# Reshaping a minibinder against a four-helix bundle

The binder covers a long strip of two helices on its target, a four-helix bundle protein from a Patescibacteria bacterium. This surface mixes tyrosines and aliphatic side chains with charged residues.

Target: MKYHEHYSYQIGYKLSNIIWKIVKKWDYFSQDTIGKQLVRSIDAISSNIAEGWHRYYKKDKILFFNYSRSSFYESLDFINKAINRNLITKEESQIIQNLIREFPKSMNGLIKGTKENLKK

Starting binder, 79 residues: MKKAKKEFKKVKKEFKKKIKKLGKEGILELYAKFAKKAVKFYQLAVKYAKDEDEIEEALDLLLEGFDIPEEVLEELFEQ

A model of the two together, with the target as the first chain:
């Protein structure tokens, strides 16, 4: 299995594309403040999975998967702030809702599976 | 490594207490802060663990606390 076939990566990648389209619609002040932070953190979800996937040792793999999970929760906090600031509409939040529900389950499984299935 | 484990267990205990006290507001910020502390704990474990058993103990501690209750996610999207 390649890294881009894993469900956690697919979720992060889809979130990156959806968040980019949402943030592009914002006024410049919102883009230059919370938008920069959200795009950075959401893109780090998939980037860190790719990085960890190619690490040789399980402890290194899991360090990067942990970075990805931390970036996910940081992104959730920014998304909540964006919703409260009327920057993310109800329709837009519904588009990302299932991806957000699925990511912690998928990532926790990836970390657990990496811990249990690699001897190195 | 013993000291890092003790501090992270304290962080986890405080996190669980704060989650129970917080209503709808602030809970996602708390998850984000906890996730960052878990990263720092694991970095220390990788750096200072003396054998694989200490890494495995750190991994067990790292897995706990990252399940988000469905009601928290529902509240995020129902606002």
């Amino acid at each position: 299995m390649k890294y881009h076939e894993h469900y956690s990566y697919q979720i992060g990648y889809k979130l990156s594309n959806i968040i980019w389209k949402i943030v592009k619609k914002w006024d410049y002040f919102s883009q230059d403040t919370i938008g920069k932070q959200l795009v950075r953190s959401i893109d780090a979800i998939s980037s860190n999975i790719a990085e960890g996937w190619h690490r040789y040792y399980k402890k290194d793999k899991i360090l990067f998967f942990n970075y990805s999970r931390s970036s996910f929760y940081e992104s959730l906090d920014f998304i909540n702030k964006a919703i409260n600031r009327n920057l993310i509409t109800k329709e837009e939040s519904q588009i990302i809702q299932n991806l957000i529900r699925e990511f912690p389950k998928s990532m926790n499984g990836l970390i657990k599976g990496t811990k249990e299935n690699l001897k190195k | 490594m013993k000291k890092a484990k003790k501090e992270f267990k304290k962080v986890k205990k405080e996190f669980k207490k704060k989650i129970k006290k917080l209503g709808k507001e602030g809970i996602l910020e708390l998850y984000a802060k906890f996730a960052k502390k878990a990263v720092k704990f694991y970095q220390l474990a990788v750096k200072y663990a003396k054998d694989e058993d200490e890494i495995e103990e750190a991994l067990d501690l790292l897995l706990e606390g990252f399940d988000i209750p469905e009601e928290v996610l529902e509240e995020l999207f129902e606002q």

All structures and effects here are unverified predictions, computed rather than measured. Each design is made from the reference, the best binder so far, and compared with it. Residues belong to the binder unless marked as the target's.

## Asparagine in place of Asp60, aspartate in place of Phe66, glutamine in place of Ile68

Predicted binding after these mutations deteriorates sharply, and no reliable pose emerges. Asp60 pairs with target Lys115 in the reference, while Phe66 and Ile68 lie against target Tyr73. Losing both a charge pair and hydrophobic cover may be too much.

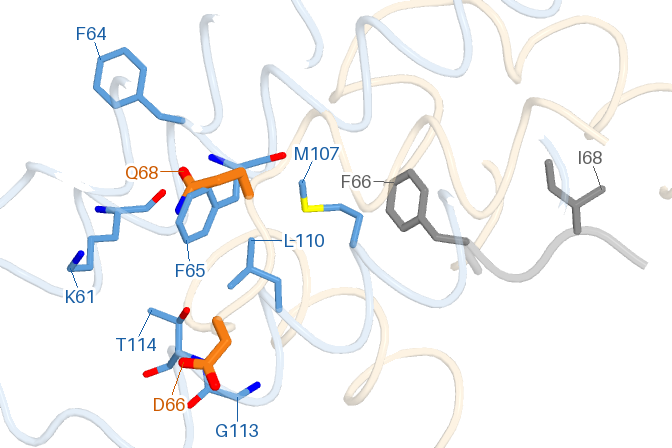
Aspartate 66 and glutamine 68 overlaid on the earlier pose near target Phe64 and Phe65, with old side chains gray, new ones orange and target residues blue. Throughout, dashed lines are the polar contacts of just the one model drawn; the discussion ignores those that don't recur across predictions.

## Lysine in place of Tyr31

With lysine here, the binder is expected to bind far less strongly, and the model cannot place it. Tyr31, in helix 2, rests against target Tyr73, and a flexible, charged chain is probably a poor substitute for its ring.

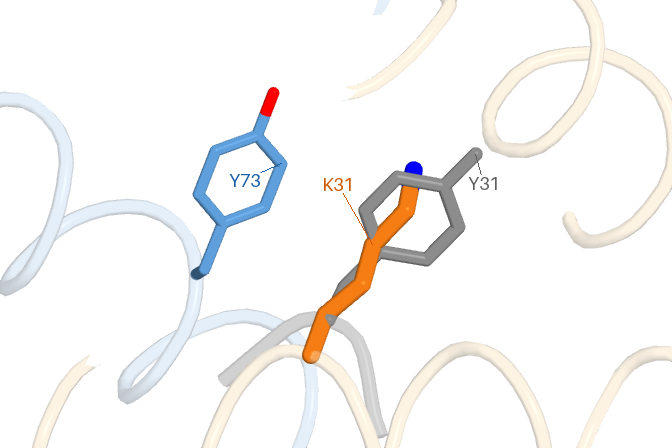
Lysine in place of Tyr31, beside target Tyr73.

## Glutamate in place of Gln43 and Leu73, phenylalanine in place of Leu62, tyrosine in place of Phe66

Put simply, this set makes the modelled binder stick much less tightly, without a dependable pose. It disturbs Gln43's hydrogen bond to target Tyr67 and the other three residues' packing on target Asn66, Arg69, Tyr73 and Arg101. The individual effects cannot be separated.

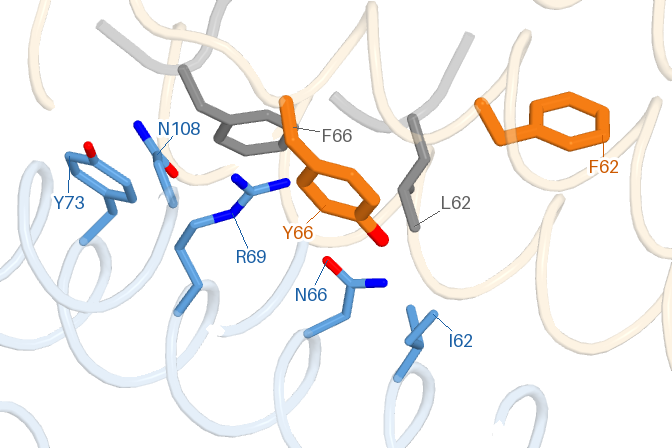
Tyrosine 66 and phenylalanine 62 near target Asn66, Arg69 and Tyr73.

## Methionine in place of Phe66

Computed binding with methionine improves, and this design becomes the reference. At the end of helix 3, Met66 keeps the contact with target Arg69 and the backbone hydrogen bond to target Tyr73, but gives up packing on that tyrosine. Leu76 gains target Ile79, while Glu56 loses its salt bridge to target Lys115. A flexible hydrophobic chain may settle more easily here, though the contacts offer no clear explanation.

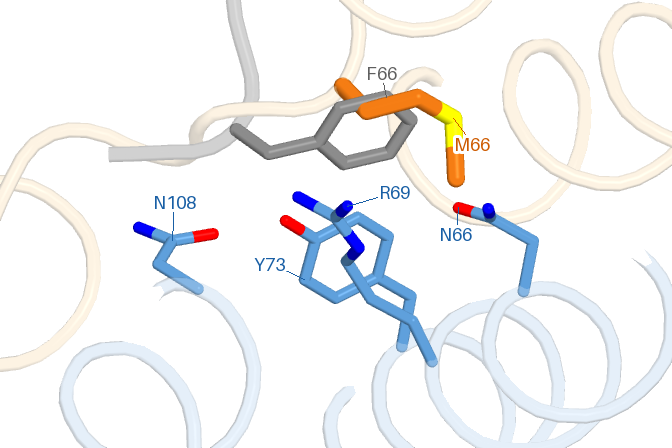
Methionine in place of Phe66, near target Arg69 and Tyr73.

## Aspartate in place of Glu25, proline in place of Ala32, phenylalanine in place of Met66, leucine in place of Phe77

Edited this way, the binder is predicted to bind far less strongly and has no convincing pose. Proline is a natural suspect, since it could distort helix 2 where Ala32 meets target Tyr73. However, the design also removes Phe77's ring from target Ser93, Gln97 and Ile100.

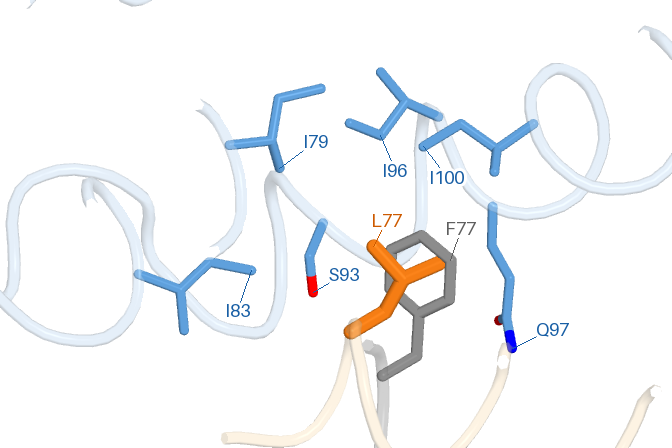
Leucine in place of Phe77, near target Ile96, Gln97 and Ile100.

## Valine in place of Leu76

Put simply, valine makes the binder stick much less tightly in the model. From helix 4, Leu76 reaches target Ile79, Asn80 and Ile83, whereas valine only grazes the last two. In this setting, the shorter chain seems to leave the patch underfilled.

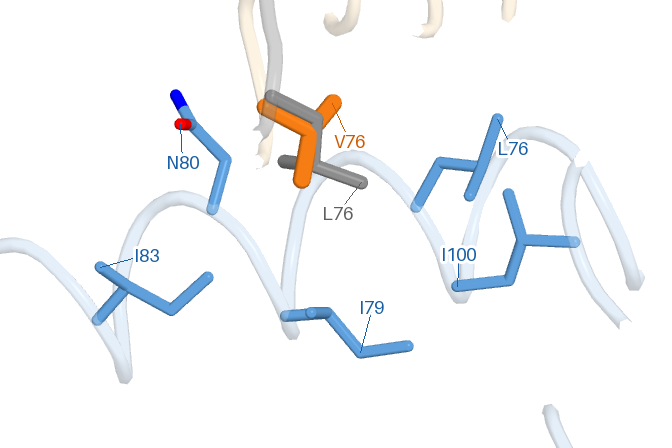
Valine in place of Leu76, facing target Ile79, Asn80 and Ile83.

## Phenylalanine in place of Ile55

Predicted binding with phenylalanine deteriorates greatly. Either side chain touches target Lys59 from helix 3, so the local contact explains little. Elsewhere, Glu52 gains a salt bridge to target Lys58 and Lys36 loses one to target Glu74, suggesting that the ring shifts how this binder sits.

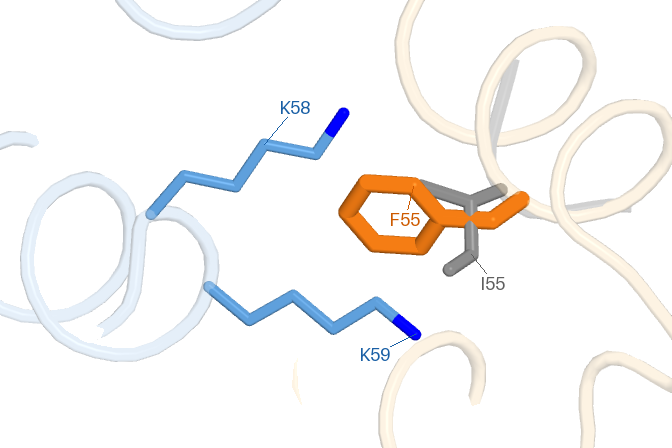
Phenylalanine in place of Ile55 near target Lys58 and Lys59, with the old binder overlaid on the new pose.

## Glutamate in place of Lys2, phenylalanine in place of Met66, leucine in place of Ile68

With these mutations, the binder is expected to bind less strongly. Position 2 stays clear of the target. Phe66 regains target Tyr73, and Leu68 adds target Pro104 but drops its backbone hydrogen bond to the tyrosine. That loss, with the broken salt bridge from Lys36 to target Glu74, may outweigh the gains.

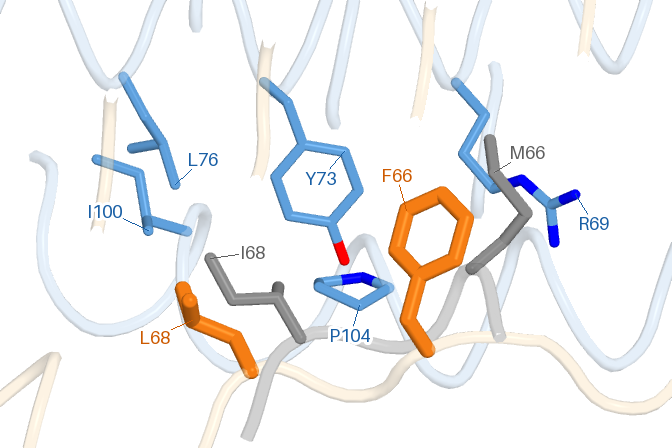
Phenylalanine 66 and leucine 68 near target Arg69, Tyr73 and Pro104, with the old binder overlaid on the new pose.

## Leucine in place of Tyr42, glutamate in place of Asp60 and Leu63

Put simply, this trio makes the modelled binder stick more tightly, and all three mutations enter the reference. Tyr42 hydrogen-bonds to the backbone of target Lys59 and packs around target Ile62 and Leu63; leucine instead meets target Leu63 and Asn66. Position 60 loses its salt bridge to target Lys115, Glu63 only brushes the target, and Glu56 reaches target Leu118 and Lys119. The added negative charge may suit this lysine-rich region, but no mutation can be credited alone.

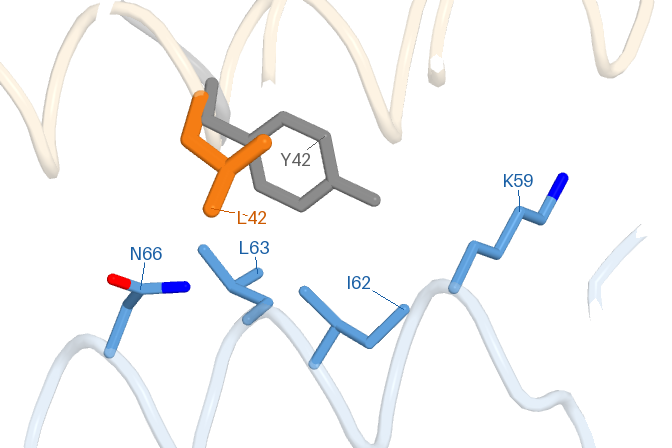
Leucine in place of Tyr42, near target Ile62, Leu63 and Asn66.

## Alanine in place of Leu28, lysine in place of Leu44, aspartate in place of Glu52

Computed binding after these mutations remains comparable, so the reference stands. Position 28 trades target Leu76 and Asn80 for Asp77, position 52 trades target Lys119 for Leu118, and position 44 stays off the interface. Leu28's bulk appears dispensable, although a new salt bridge from Glu70 to target Arg101 could be compensating.

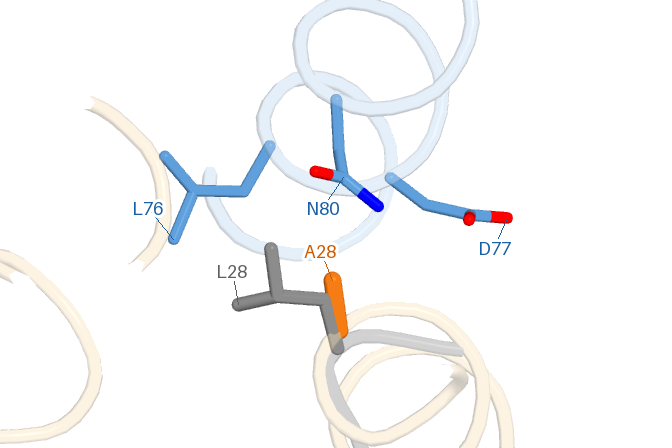
Alanine in place of Leu28, near target Leu76, Asp77 and Asn80.

## Serine in place of Ala32 and Glu63, glutamate in place of Ala35, leucine in place of Gln79

So edited, the binder is predicted to bind far less strongly, with no trustworthy pose. Both alanines sit against target Tyr73, where glutamate may be too large and polar. Leucine also cannot replace Gln79's side-chain hydrogen bond to target Asn84.

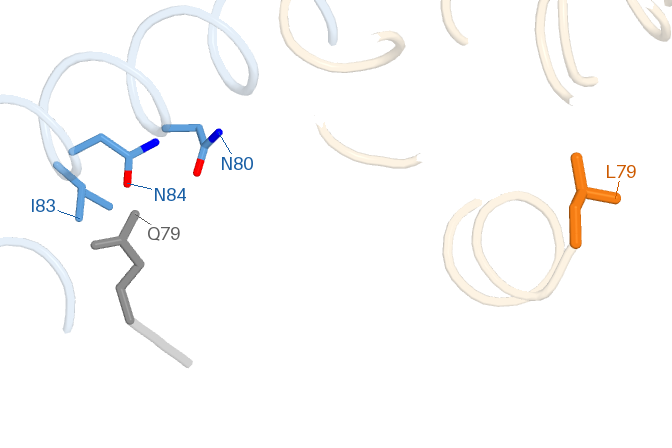
Leucine in place of Gln79, overlaid on the earlier pose near target Asn80 and Asn84.

## Lysine in place of Met66

Put simply, lysine makes the binder stick much less tightly in the model, which finds no secure pose. It is about as long as methionine but would bring positive charge beside target Arg69, so repulsion is a plausible cause.

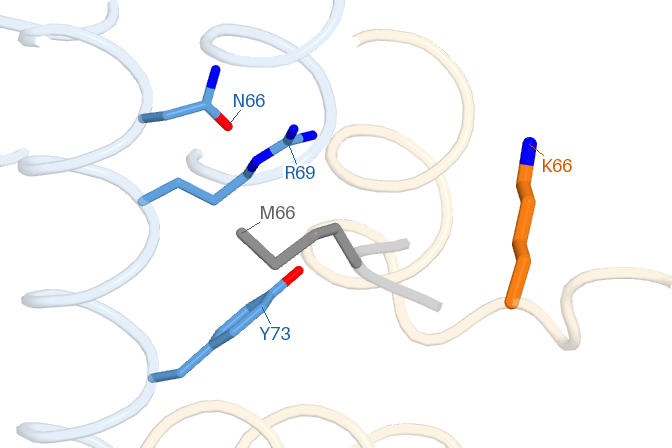
Lysine in place of Met66, overlaid on the earlier pose near target Arg69 and Tyr73.

## Arginine in place of Lys36, lysine in place of Glu52, leucine in place of Ile68, tyrosine in place of Phe77

Predicted binding after these mutations deteriorates. Arg36 fails to keep the salt bridge to target Glu74, Leu68 loses the backbone hydrogen bond to target Tyr73, and Tyr77 lets go of target Ile100. Lys52's new hydrogen bond to the backbone of target Lys120 apparently cannot compensate.

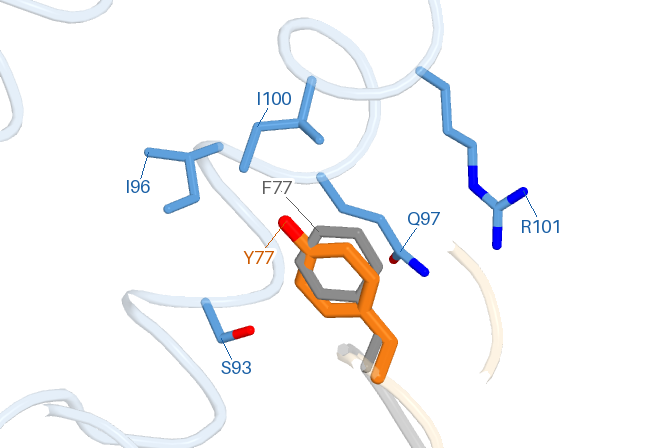
Tyrosine in place of Phe77, near target Ser93, Gln97 and Ile100.

## Phenylalanine in place of Val39, serine in place of Val46, valine in place of Ile55 and Leu76

With this set, the binder is expected to bind far less strongly, and its placement is uncertain. Val39 fits against target Asn66, Tyr67 and Ser70, where a ring could be crowded. The other mutations shrink side chains that meet target Lys59, Leu63 and Asn80.

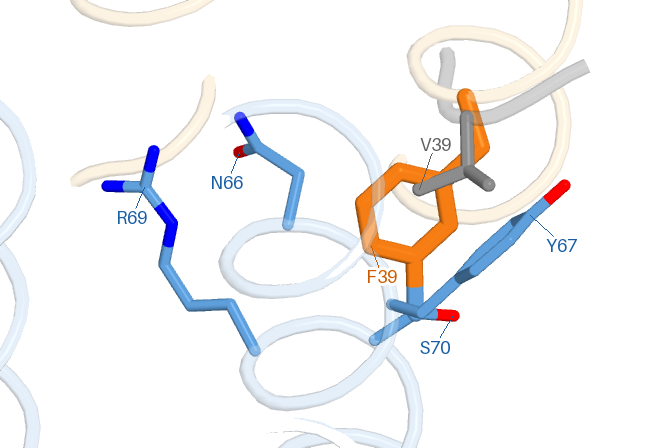
Phenylalanine in place of Val39, near target Asn66, Tyr67 and Ser70.

## Alanine in place of Leu28, phenylalanine in place of Tyr31 and Ile55, valine in place of Leu76

Put simply, this combination makes the modelled binder stick more tightly, and it becomes the reference. Phe31 rests on target Tyr73, which Tyr31 now only skims in the preceding reference, and Phe55 adds target Leu118 to its contact with target Lys59. Ala28 recedes, Val76 keeps target Asn80, Glu29 pairs with target Lys81, and Glu75 hydrogen-bonds to target Asn80.

Phe55 and Val76 each hurt alone in an earlier reference, so their effects seem to depend on the surrounding residues. Perhaps the smaller side chains at 28 and 76 together let polar neighbours approach the target.

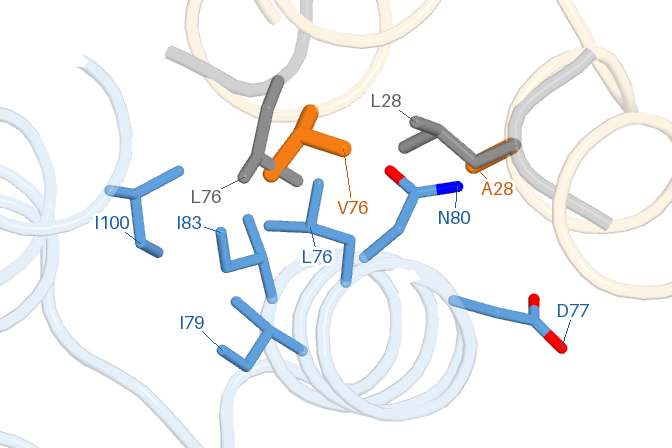
Valine 76 and alanine 28 near target Asp77 and Asn80.

## Lysine in place of Leu42, phenylalanine in place of Val46, alanine in place of Glu56

Computed binding after these mutations deteriorates severely, leaving no credible pose. Glu56 has no steady target partner, but Leu42 and Val46 both cover target Leu63. Charge and extra bulk probably suit that hydrophobic patch poorly.

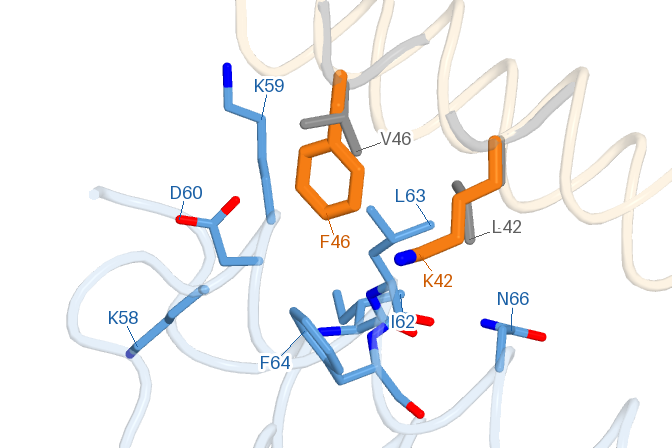
Lysine 42 and phenylalanine 46 overlaid on the earlier pose near target Lys59, Ile62 and Leu63.

## Serine in place of Pro69

With serine here, the binder is predicted to bind less strongly. Neither residue holds a target contact, yet Glu29 loses target Lys81 and Glu75 loses target Asn80. Proline may stiffen the loop that positions helix 4.

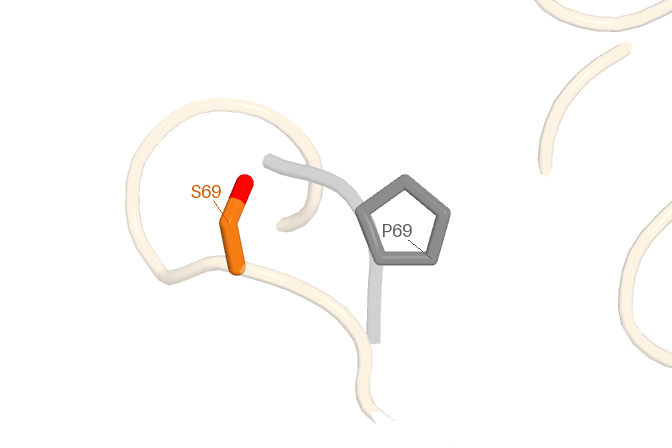
Serine in place of Pro69, with the old binder overlaid on the new pose and no target residue close enough to draw.

## Phenylalanine in place of Met66, leucine in place of Ile68, threonine in place of Val72, asparagine in place of Gln79

Put simply, these mutations make the modelled binder stick less tightly. Phe66 packs on target Tyr73 but loses the backbone hydrogen bond, and Leu68 and Thr72 make no lasting contact. Asn79, perhaps too short, drops the hydrogen bonds to target Asn80 and Asn84. The salt bridges to target Glu74 and Lys81 also disappear.

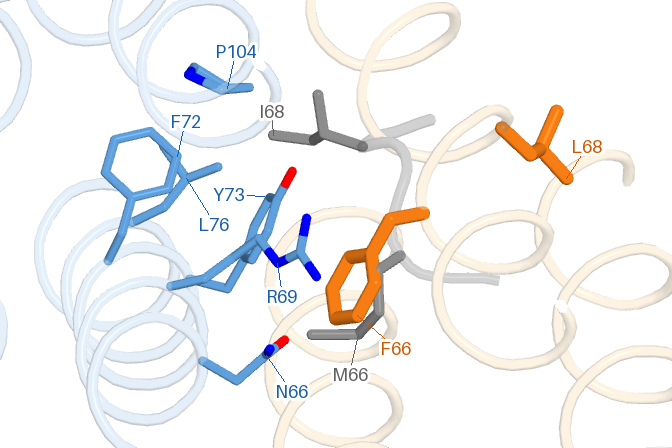
Phenylalanine 66 and leucine 68 near target Arg69, Tyr73 and Pro104.

## Alanine in place of Glu52, histidine in place of Phe55, methionine in place of Glu63, threonine in place of Ile68

Predicted binding after these mutations deteriorates sharply, and no reliable pose is found. The design removes two negative charges near target Lys115 and Lys119. It also puts more polar side chains where Phe55 meets target Leu118 and Ile68 meets target Tyr73 and Pro104. Any of these could contribute.

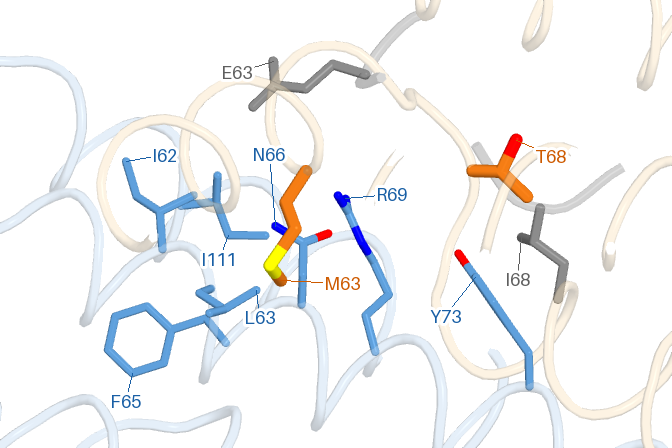
Threonine 68 and methionine 63 overlaid on the earlier pose near target Arg69, Tyr73 and Ile111.

## The best design and what the target wants

The best design carries Ala28, Phe31, Leu42, Phe55, Glu60, Glu63, Met66 and Val76. It has a confidently modelled interface and is predicted to bind far better than the starting binder.

Final sequence: MKKAKKEFKKVKKEFKKKIKKLGKEGIAELFAKFAKKAVKFLQLAVKYAKDEDEFEEALELLEEGMDIPEEVLEEVFEQ

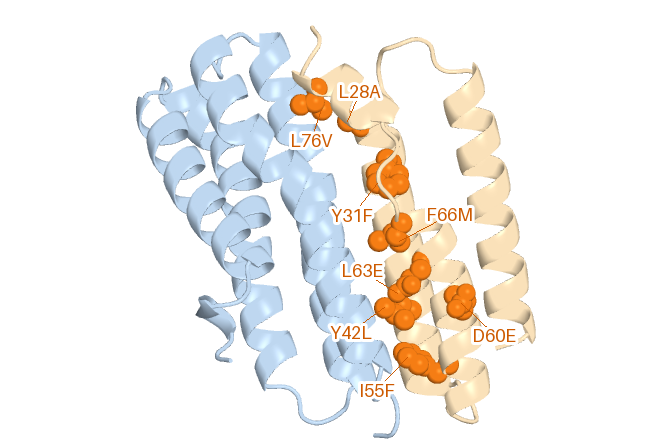
The final complex, with the target pale blue, the binder pale orange and side chains that differ from the start as orange spheres.

The predictions favor hydrophobic cover around target Tyr73 and Arg69: a ring at binder position 31, a small residue at 35, methionine at 66 and isoleucine at 68. They also favor compact aliphatic residues at 39, 42 and 46 along target Leu63, Asn66 and Tyr67, and Phe77 against target Ile100.

Polar partners complete the preferred interface: Lys36 for target Glu74, Glu29 for target Lys81, Gln43 for target Tyr67, and Glu75 and Gln79 for target Asn80 and Asn84. Many of these preferences rest on contacts and grouped mutations.

The clearest things to avoid, according to the model, are lysine at 31 or 66 and serine in place of Pro69. Phe55 and Val76 are favored only in combination with other mutations, so neither should be assumed to help alone.